A binder for this site has to satisfy oily and charged groups at once. The surface is built from helices and loops, and it mixes tyrosines and aliphatic side chains, which favor burial, with acids and bases, which need water or a polar partner. The target is a response regulator transcription factor from Enterobacter, possibly just one domain of it.

Target: MFTFTVCSRVVHPTLLNGFISSLKAFREQNPDWKYELTRHDNAHLTLLDFTAYDTLTDISAAEYESLCRPGEGTALVMLSACQEKLAHQLMRSYRCSLLCVDERLLELRELIKYSMKKQRYISAHFLRLQEQENNITDGMIFTDAEKKVLIGLKSGKTGIELSREMFRSQKTISTHKRKIMFKLGVKNDLQLRKAIQKLQPPL

Starting nanobody: QVQLVESGGGLVQAGGSLRLSCAASGSIFSLYPTGWYRQAPGKQRELVAAIIGENESVYADSVKGRFTLSRDNAKNTVYLQMNSLKPEDTAVYYCNVFSDDDYWGQGTQVTVSS

The two are predicted to dock like this:
Amino acid sequence: MFTFTVCSRVVHPTLLNGFISSLKAFREQNPDWKYELTRHDNAHLTLLDFTAYDTLTDISAAEYESLCRPGEGTALVMLSACQEKLAHQLMRSYRCSLLCVDERLLELRELIKYSMKKQRYISAHFLRLQEQENNITDGMIFTDAEKKVLIGLKSGKTGIELSREMFRSQKTISTHKRKIMFKLGVKNDLQLRKAIQKLQPPL
Amino acid sequence: QVQLVESGGGLVQAGGSLRLSCAASGSIFSLYPTGWYRQAPGKQRELVAAIIGENESVYADSVKGRFTLSRDNAKNTVYLQMNSLKPEDTAVYYCNVFSDDDYWGQGTQVTVSS
């Protein structure tokens, strides 16, 4: 038996009702599939409505906790298409899923699949923004300075050693490392080392 | 390896103040969301305050106006200034950095007597 659990933090009913209607339609097309609305914070999907927010300053402590620790599932943040800056901030610093409420098509099967695997779903509009950012950096995926740092990190050099070799401050090296980590989508040194080992020539 | 060390806890009378510090072994606070949590005896750990963006912070409703979060990147340290303390603020306070590995400190005890 497959029961998909949804915890809603959405206060205004219009967005919630729209999402629930999509779940009902999906259930009718998938008779062995079930869903349940819950108030527990261990649901497969926790819904958050940020459509009225300008910046991260607008979120509550409860919303922050749902972003960071949605239990056994993922947080789904609802945004309008115009909230591109907030979408970038969320994609950069958090692991939440993003739903553009202005899109007519919800890829609900993919949303459910990704949520069950604790993987990030991103609506096509915001995914296109991420691809545009990557394409800007793909022509220059890594700057010459970033490539030198990548090569040094791959060979096991420390920030001090790179600072000496590149004639740059350790602060400058850390800035390049942070930019590399952002471009590779990694947040810690272990992930960085794994990602660097998988990079294909040329560097 | 990142290590987080909390300090500044202790015993204080209601209405008093304490300042908690969380020192990191590296420059992690400028890269990741950082927060303070607390756990009272027999209760679940709860968020107290977090730095959620470059200059943005959030606070639990129970501490708004009394607690202030700040960061000193030069010292790799995050501070929680706690004013107008109440007995219900009694808890072990933990520093957290949100990343894939989720870093936690050892905790510092705050006890507020009436």

All structures and binding outcomes here are computed, with none measured. Residues are numbered sequentially along each chain, without an antibody numbering scheme, and belong to the binder unless marked as the target's. Each variant is compared with the template, the best design so far. The starting template has no reliably modelled pose.

N96→R, in CDR3, comes out behind in the prediction. It replaces a small neutral amide with a long cation, but neither version docks convincingly, so no contact explains the loss.

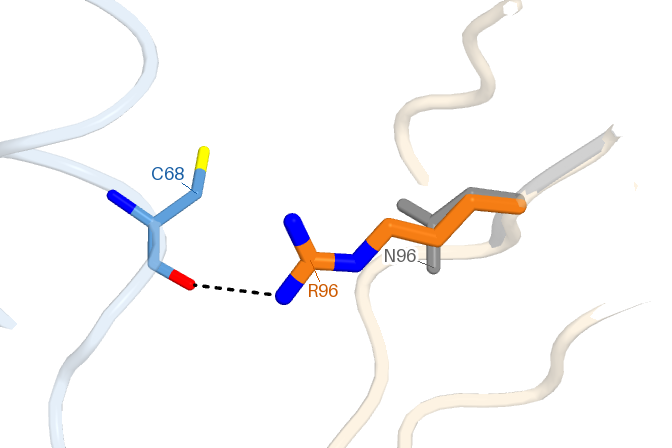
N96→R near target C68, with the old side chain gray, the new one orange and target residues blue, as in all close-ups. The close-ups each come from a single predicted structure, whose polar contacts are dashed; the text goes by what most predictions agree on, which may be fewer bonds.

A50→G, in CDR2, leaves predicted binding about level. Removing the methyl group does nothing to settle the pose, and the template keeps alanine.

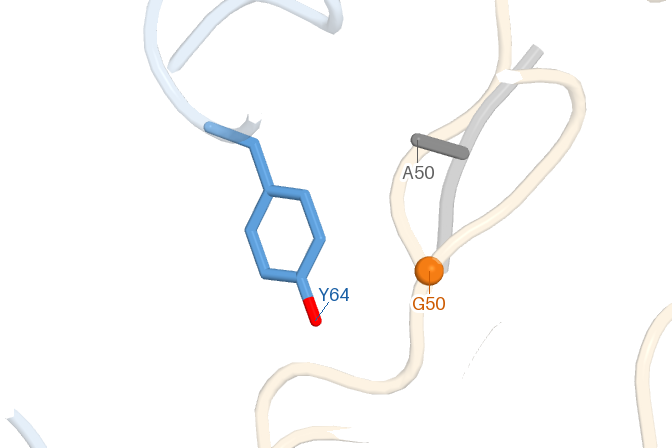
A50→G beside target Y64.

I28→W, in CDR1, is predicted to improve binding. A defined pose now emerges, with the indole lying against target K148, E165 and M166. A broad ring can cover the hydrocarbon portions of long side chains while their charged tips stay wet, which may help anchor the loop. This variant becomes the template.

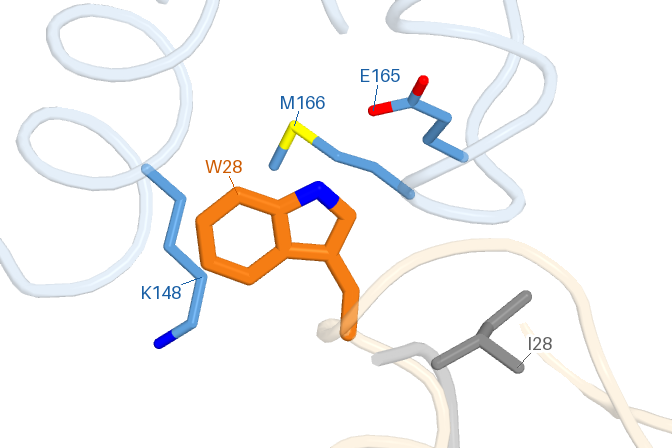
I28→W with target K148, E165 and M166.

V58→P, in CDR2, is expected to reduce affinity. Valine rests on target S60, A61 and Y64, whereas proline only grazes target I59. The binder shifts, and W28 loses target E165 and M166. Proline restricts the backbone and removes its amide hydrogen, so it may distort the segment that presents this side chain.

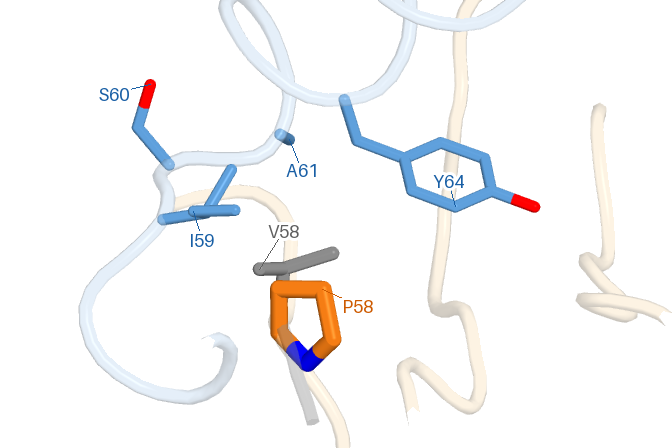
V58→P with target I59, S60, A61 and Y64.

V97→R, in CDR3, is a predicted loss. Valine contacts target F167, and with arginine the complex no longer has a dependable pose. A long, charged chain is probably a poor substitute in this nonpolar setting.

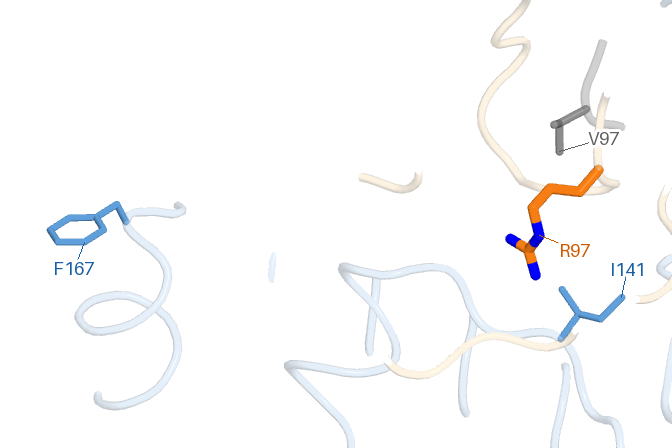
V97→R with target I141 and F167.

P33→A in CDR1, together with S99→E in CDR3, is predicted to be severely damaging. In the template, proline sits against target Y64 and Y94, while serine touches target F167 and hydrogen-bonds to its backbone. The variant has no trustworthy pose. Either the lost ring or the added charge could be responsible.

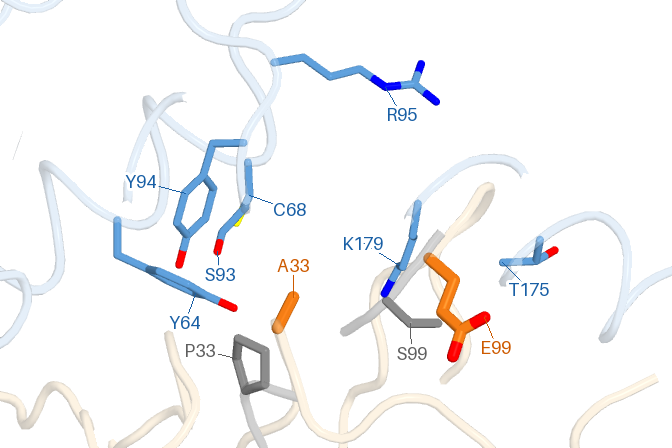
P33→A and S99→E with target Y64, C68, S93, Y94, R95, T175 and K179.

I52→V, in CDR2, comes out ahead in the prediction. Valine gives up target I59 but keeps the packing on target L56 and Y64 and the backbone hydrogen bond to target Y94. Nearby, V58 moves from target A61 and Y64 to target T57. Dropping one carbon while keeping the branched shape may let the loop sit more comfortably. V52 joins the template.

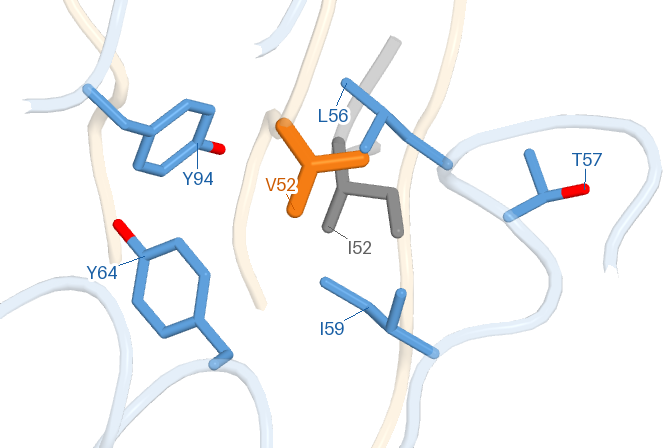
I52→V with target L56, T57, I59, Y64 and Y94.

P33→S is predicted to impair binding. Proline nestles against target Y64, S93 and Y94, but serine makes only glancing contact with target Y64, and in the shifted pose F98 loses target Y94. Both replacements of this proline remove a rigid, nonpolar ring, which seems well suited to the two tyrosines.

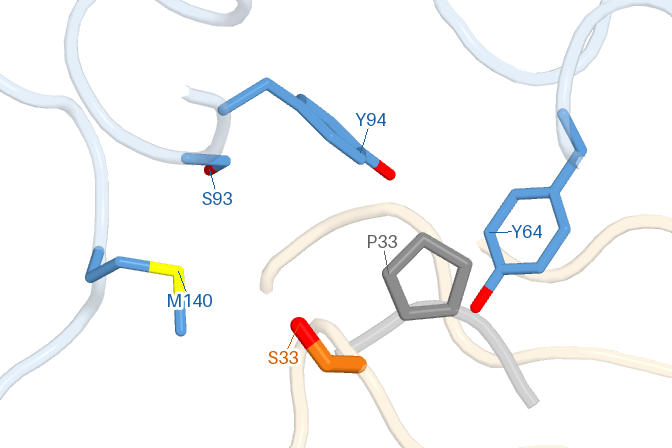
P33→S with target Y64, S93, Y94 and M140.

E56→W, in CDR2, falls behind in the prediction. Both side chains touch target T57, but tryptophan lacks the glutamate's hydrogen bond to target Q89, and the pose moves. The large ring finds no additional partner, so its bulk may be hard to accommodate.

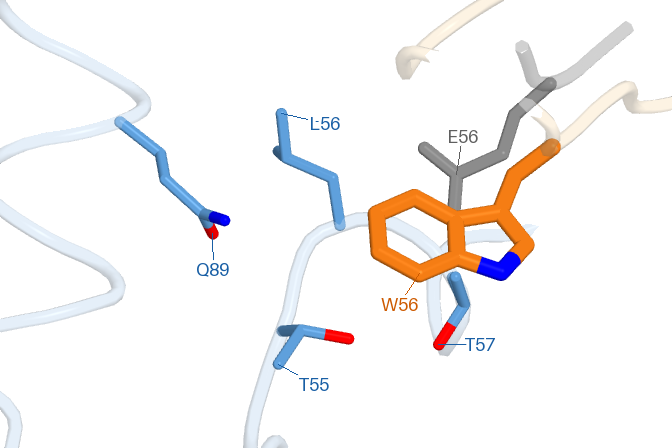
E56→W with target T55, L56, T57 and Q89.

S27→T, in CDR1, is predicted to be tolerated, with no clear gain. Neither residue holds a lasting contact with the target in these models. The pose shifts and S99 gains a backbone hydrogen bond to target R95, to little effect. Serine stays.

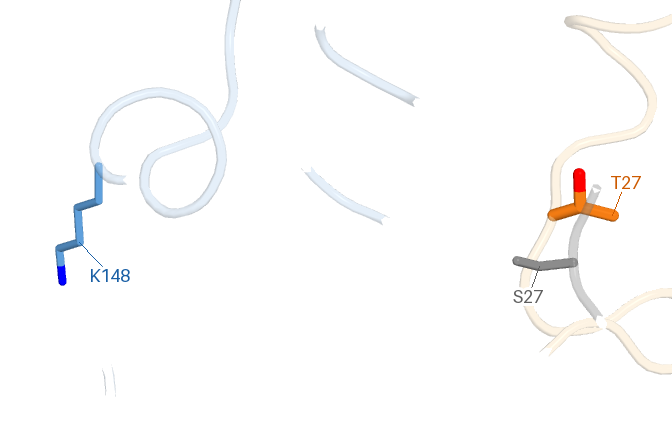
S27→T near target K148.

E56→S makes little difference to predicted affinity. Serine also gives up target Q89, but it hydrogen-bonds to target T57 and touches target L56 and T57 as the binder adjusts. The bond to target Q89 thus looks replaceable, and a small polar group serves where tryptophan does not. The template keeps glutamate.

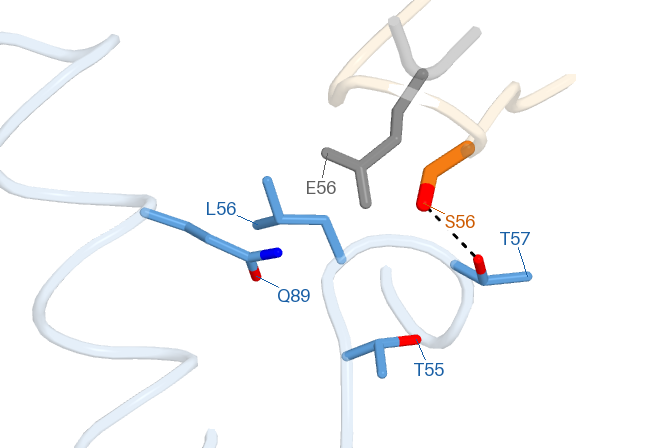
E56→S with target T55, L56, T57 and Q89.

G35→A in CDR1, combined with F98→V in CDR3, is expected to enhance affinity greatly. Glycine has no stable contact, whereas the alanine methyl reaches target Y64. Phenylalanine spans target C68, Y94 and R95, and valine retains only C68 of these. The pose shifts, and V52 picks up target I59. Filling a small gap while trimming a bulky neighbor may allow a closer fit, though neither change is tested alone. Both enter the template.

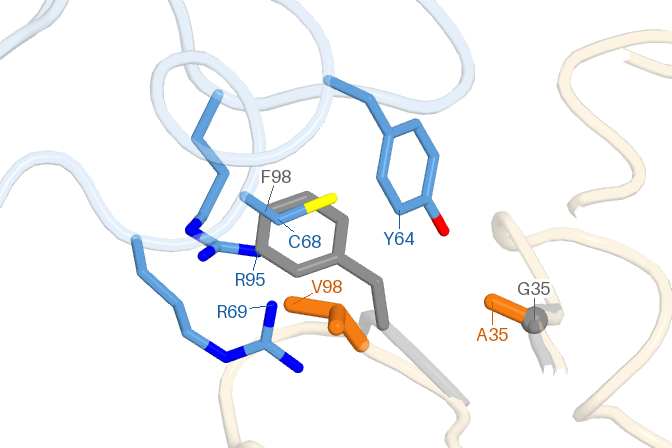
G35→A and F98→V with target Y64, C68, R69 and R95.

L31→F in CDR1, paired with E56→F, brings a large predicted loss. Leucine packs against target I151 and makes a backbone hydrogen bond to target S93; in the shifted pose F31 sustains neither. F56 lies along target T55, L56 and T57 but has no bond to target Q89. This fits the earlier sign that position 56 disfavors big rings, yet the blame cannot be divided between the two changes.

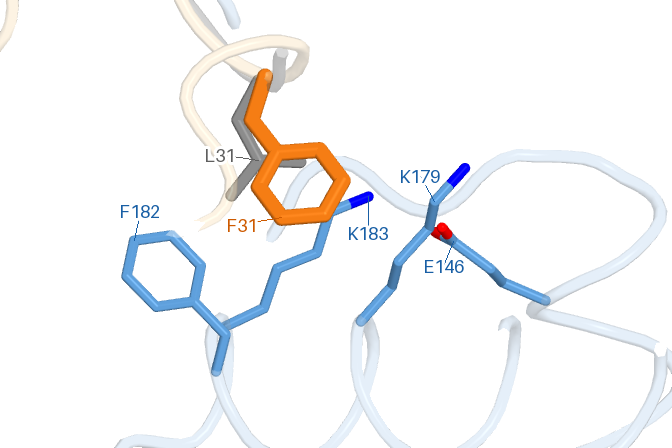
L31→F with target E146, K179, F182 and K183.

V52→L comes out far behind in the prediction. Leucine keeps target L56 and Y64 and the backbone bond to target Y94, but loses target I59. The binder shifts, parting E56 from target Q89 and V58 from target T57. Valine and isoleucine branch at the first side-chain carbon and leucine one carbon farther out, so shape appears to matter beyond greasiness.

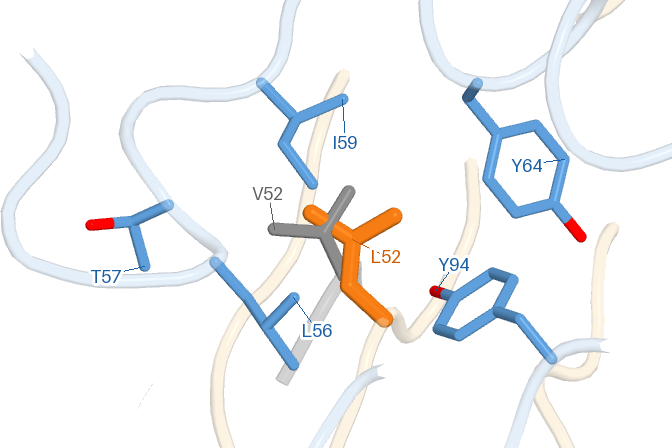
V52→L with target L56, T57, I59, Y64 and Y94.

V52→K is also predicted to impair binding badly. Lysine preserves valine's contacts and adds hydrogen bonds to the backbone of target L56, T57 and I59. As with leucine, however, E56 loses target Q89 and V58 loses target T57. The new bonds probably fail to repay the cost of crowding the loop and pulling a charge out of water.

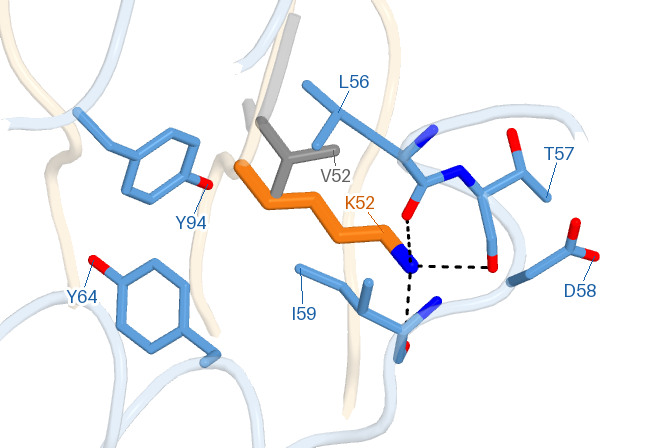
V52→K with target L56, T57, D58, I59, Y64 and Y94.

T34→D, in CDR1, is expected to reduce affinity sharply. Threonine only brushes target Y64, while aspartate forms a salt bridge with target K187 in a different pose altogether. Position 34 lies between two residues that pack on target Y64, so a charge here may unsettle that stretch. The salt bridge comes at the price of the established arrangement.

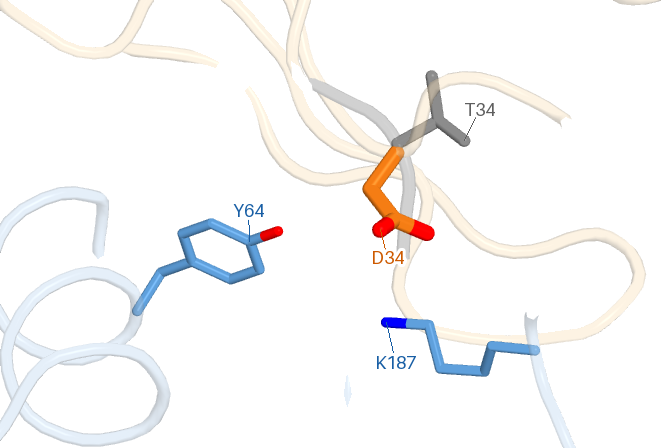
T34→D with target Y64 and K187.

The best design carries I28→W, G35→A, I52→V and F98→V. It comes out far ahead of the start in the prediction, with a confidently modelled interface.

Final nanobody: QVQLVESGGGLVQAGGSLRLSCAASGSWFSLYPTAWYRQAPGKQRELVAAIVGENESVYADSVKGRFTLSRDNAKNTVYLQMNSLKPEDTAVYYCNVVSDDDYWGQGTQVTVSS

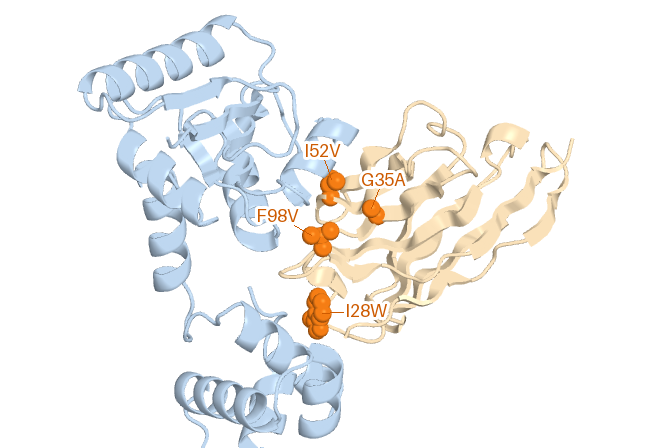
The final complex, with the target pale blue, the binder pale orange and side chains that differ from the start as orange spheres.

The predictions favor compact nonpolar side chains around target Y64, which is covered by P33, A35, L47, A50 and V52. They prefer proline at 33 and a short, branched valine at 52, with A35 and V98 supported as a pair and V58 resting on target T57. A large ring suits position 28, against target K148, while L31 covers target I151. Position 56 does best with a polar side chain that can hydrogen-bond.

Polar contacts complete the modelled interface, although their individual worth is not established. Y32 bonds to target D144, Y37 to target E65, and Y37, N96 and D102 all engage target R69, which also has the like charge of R45 nearby. The predictions argue against large rings at 56, longer side chains at 52, proline at 58, arginine at 96 or 97, and aspartate at 34. On this surface, they reward a close fit more reliably than added contacts.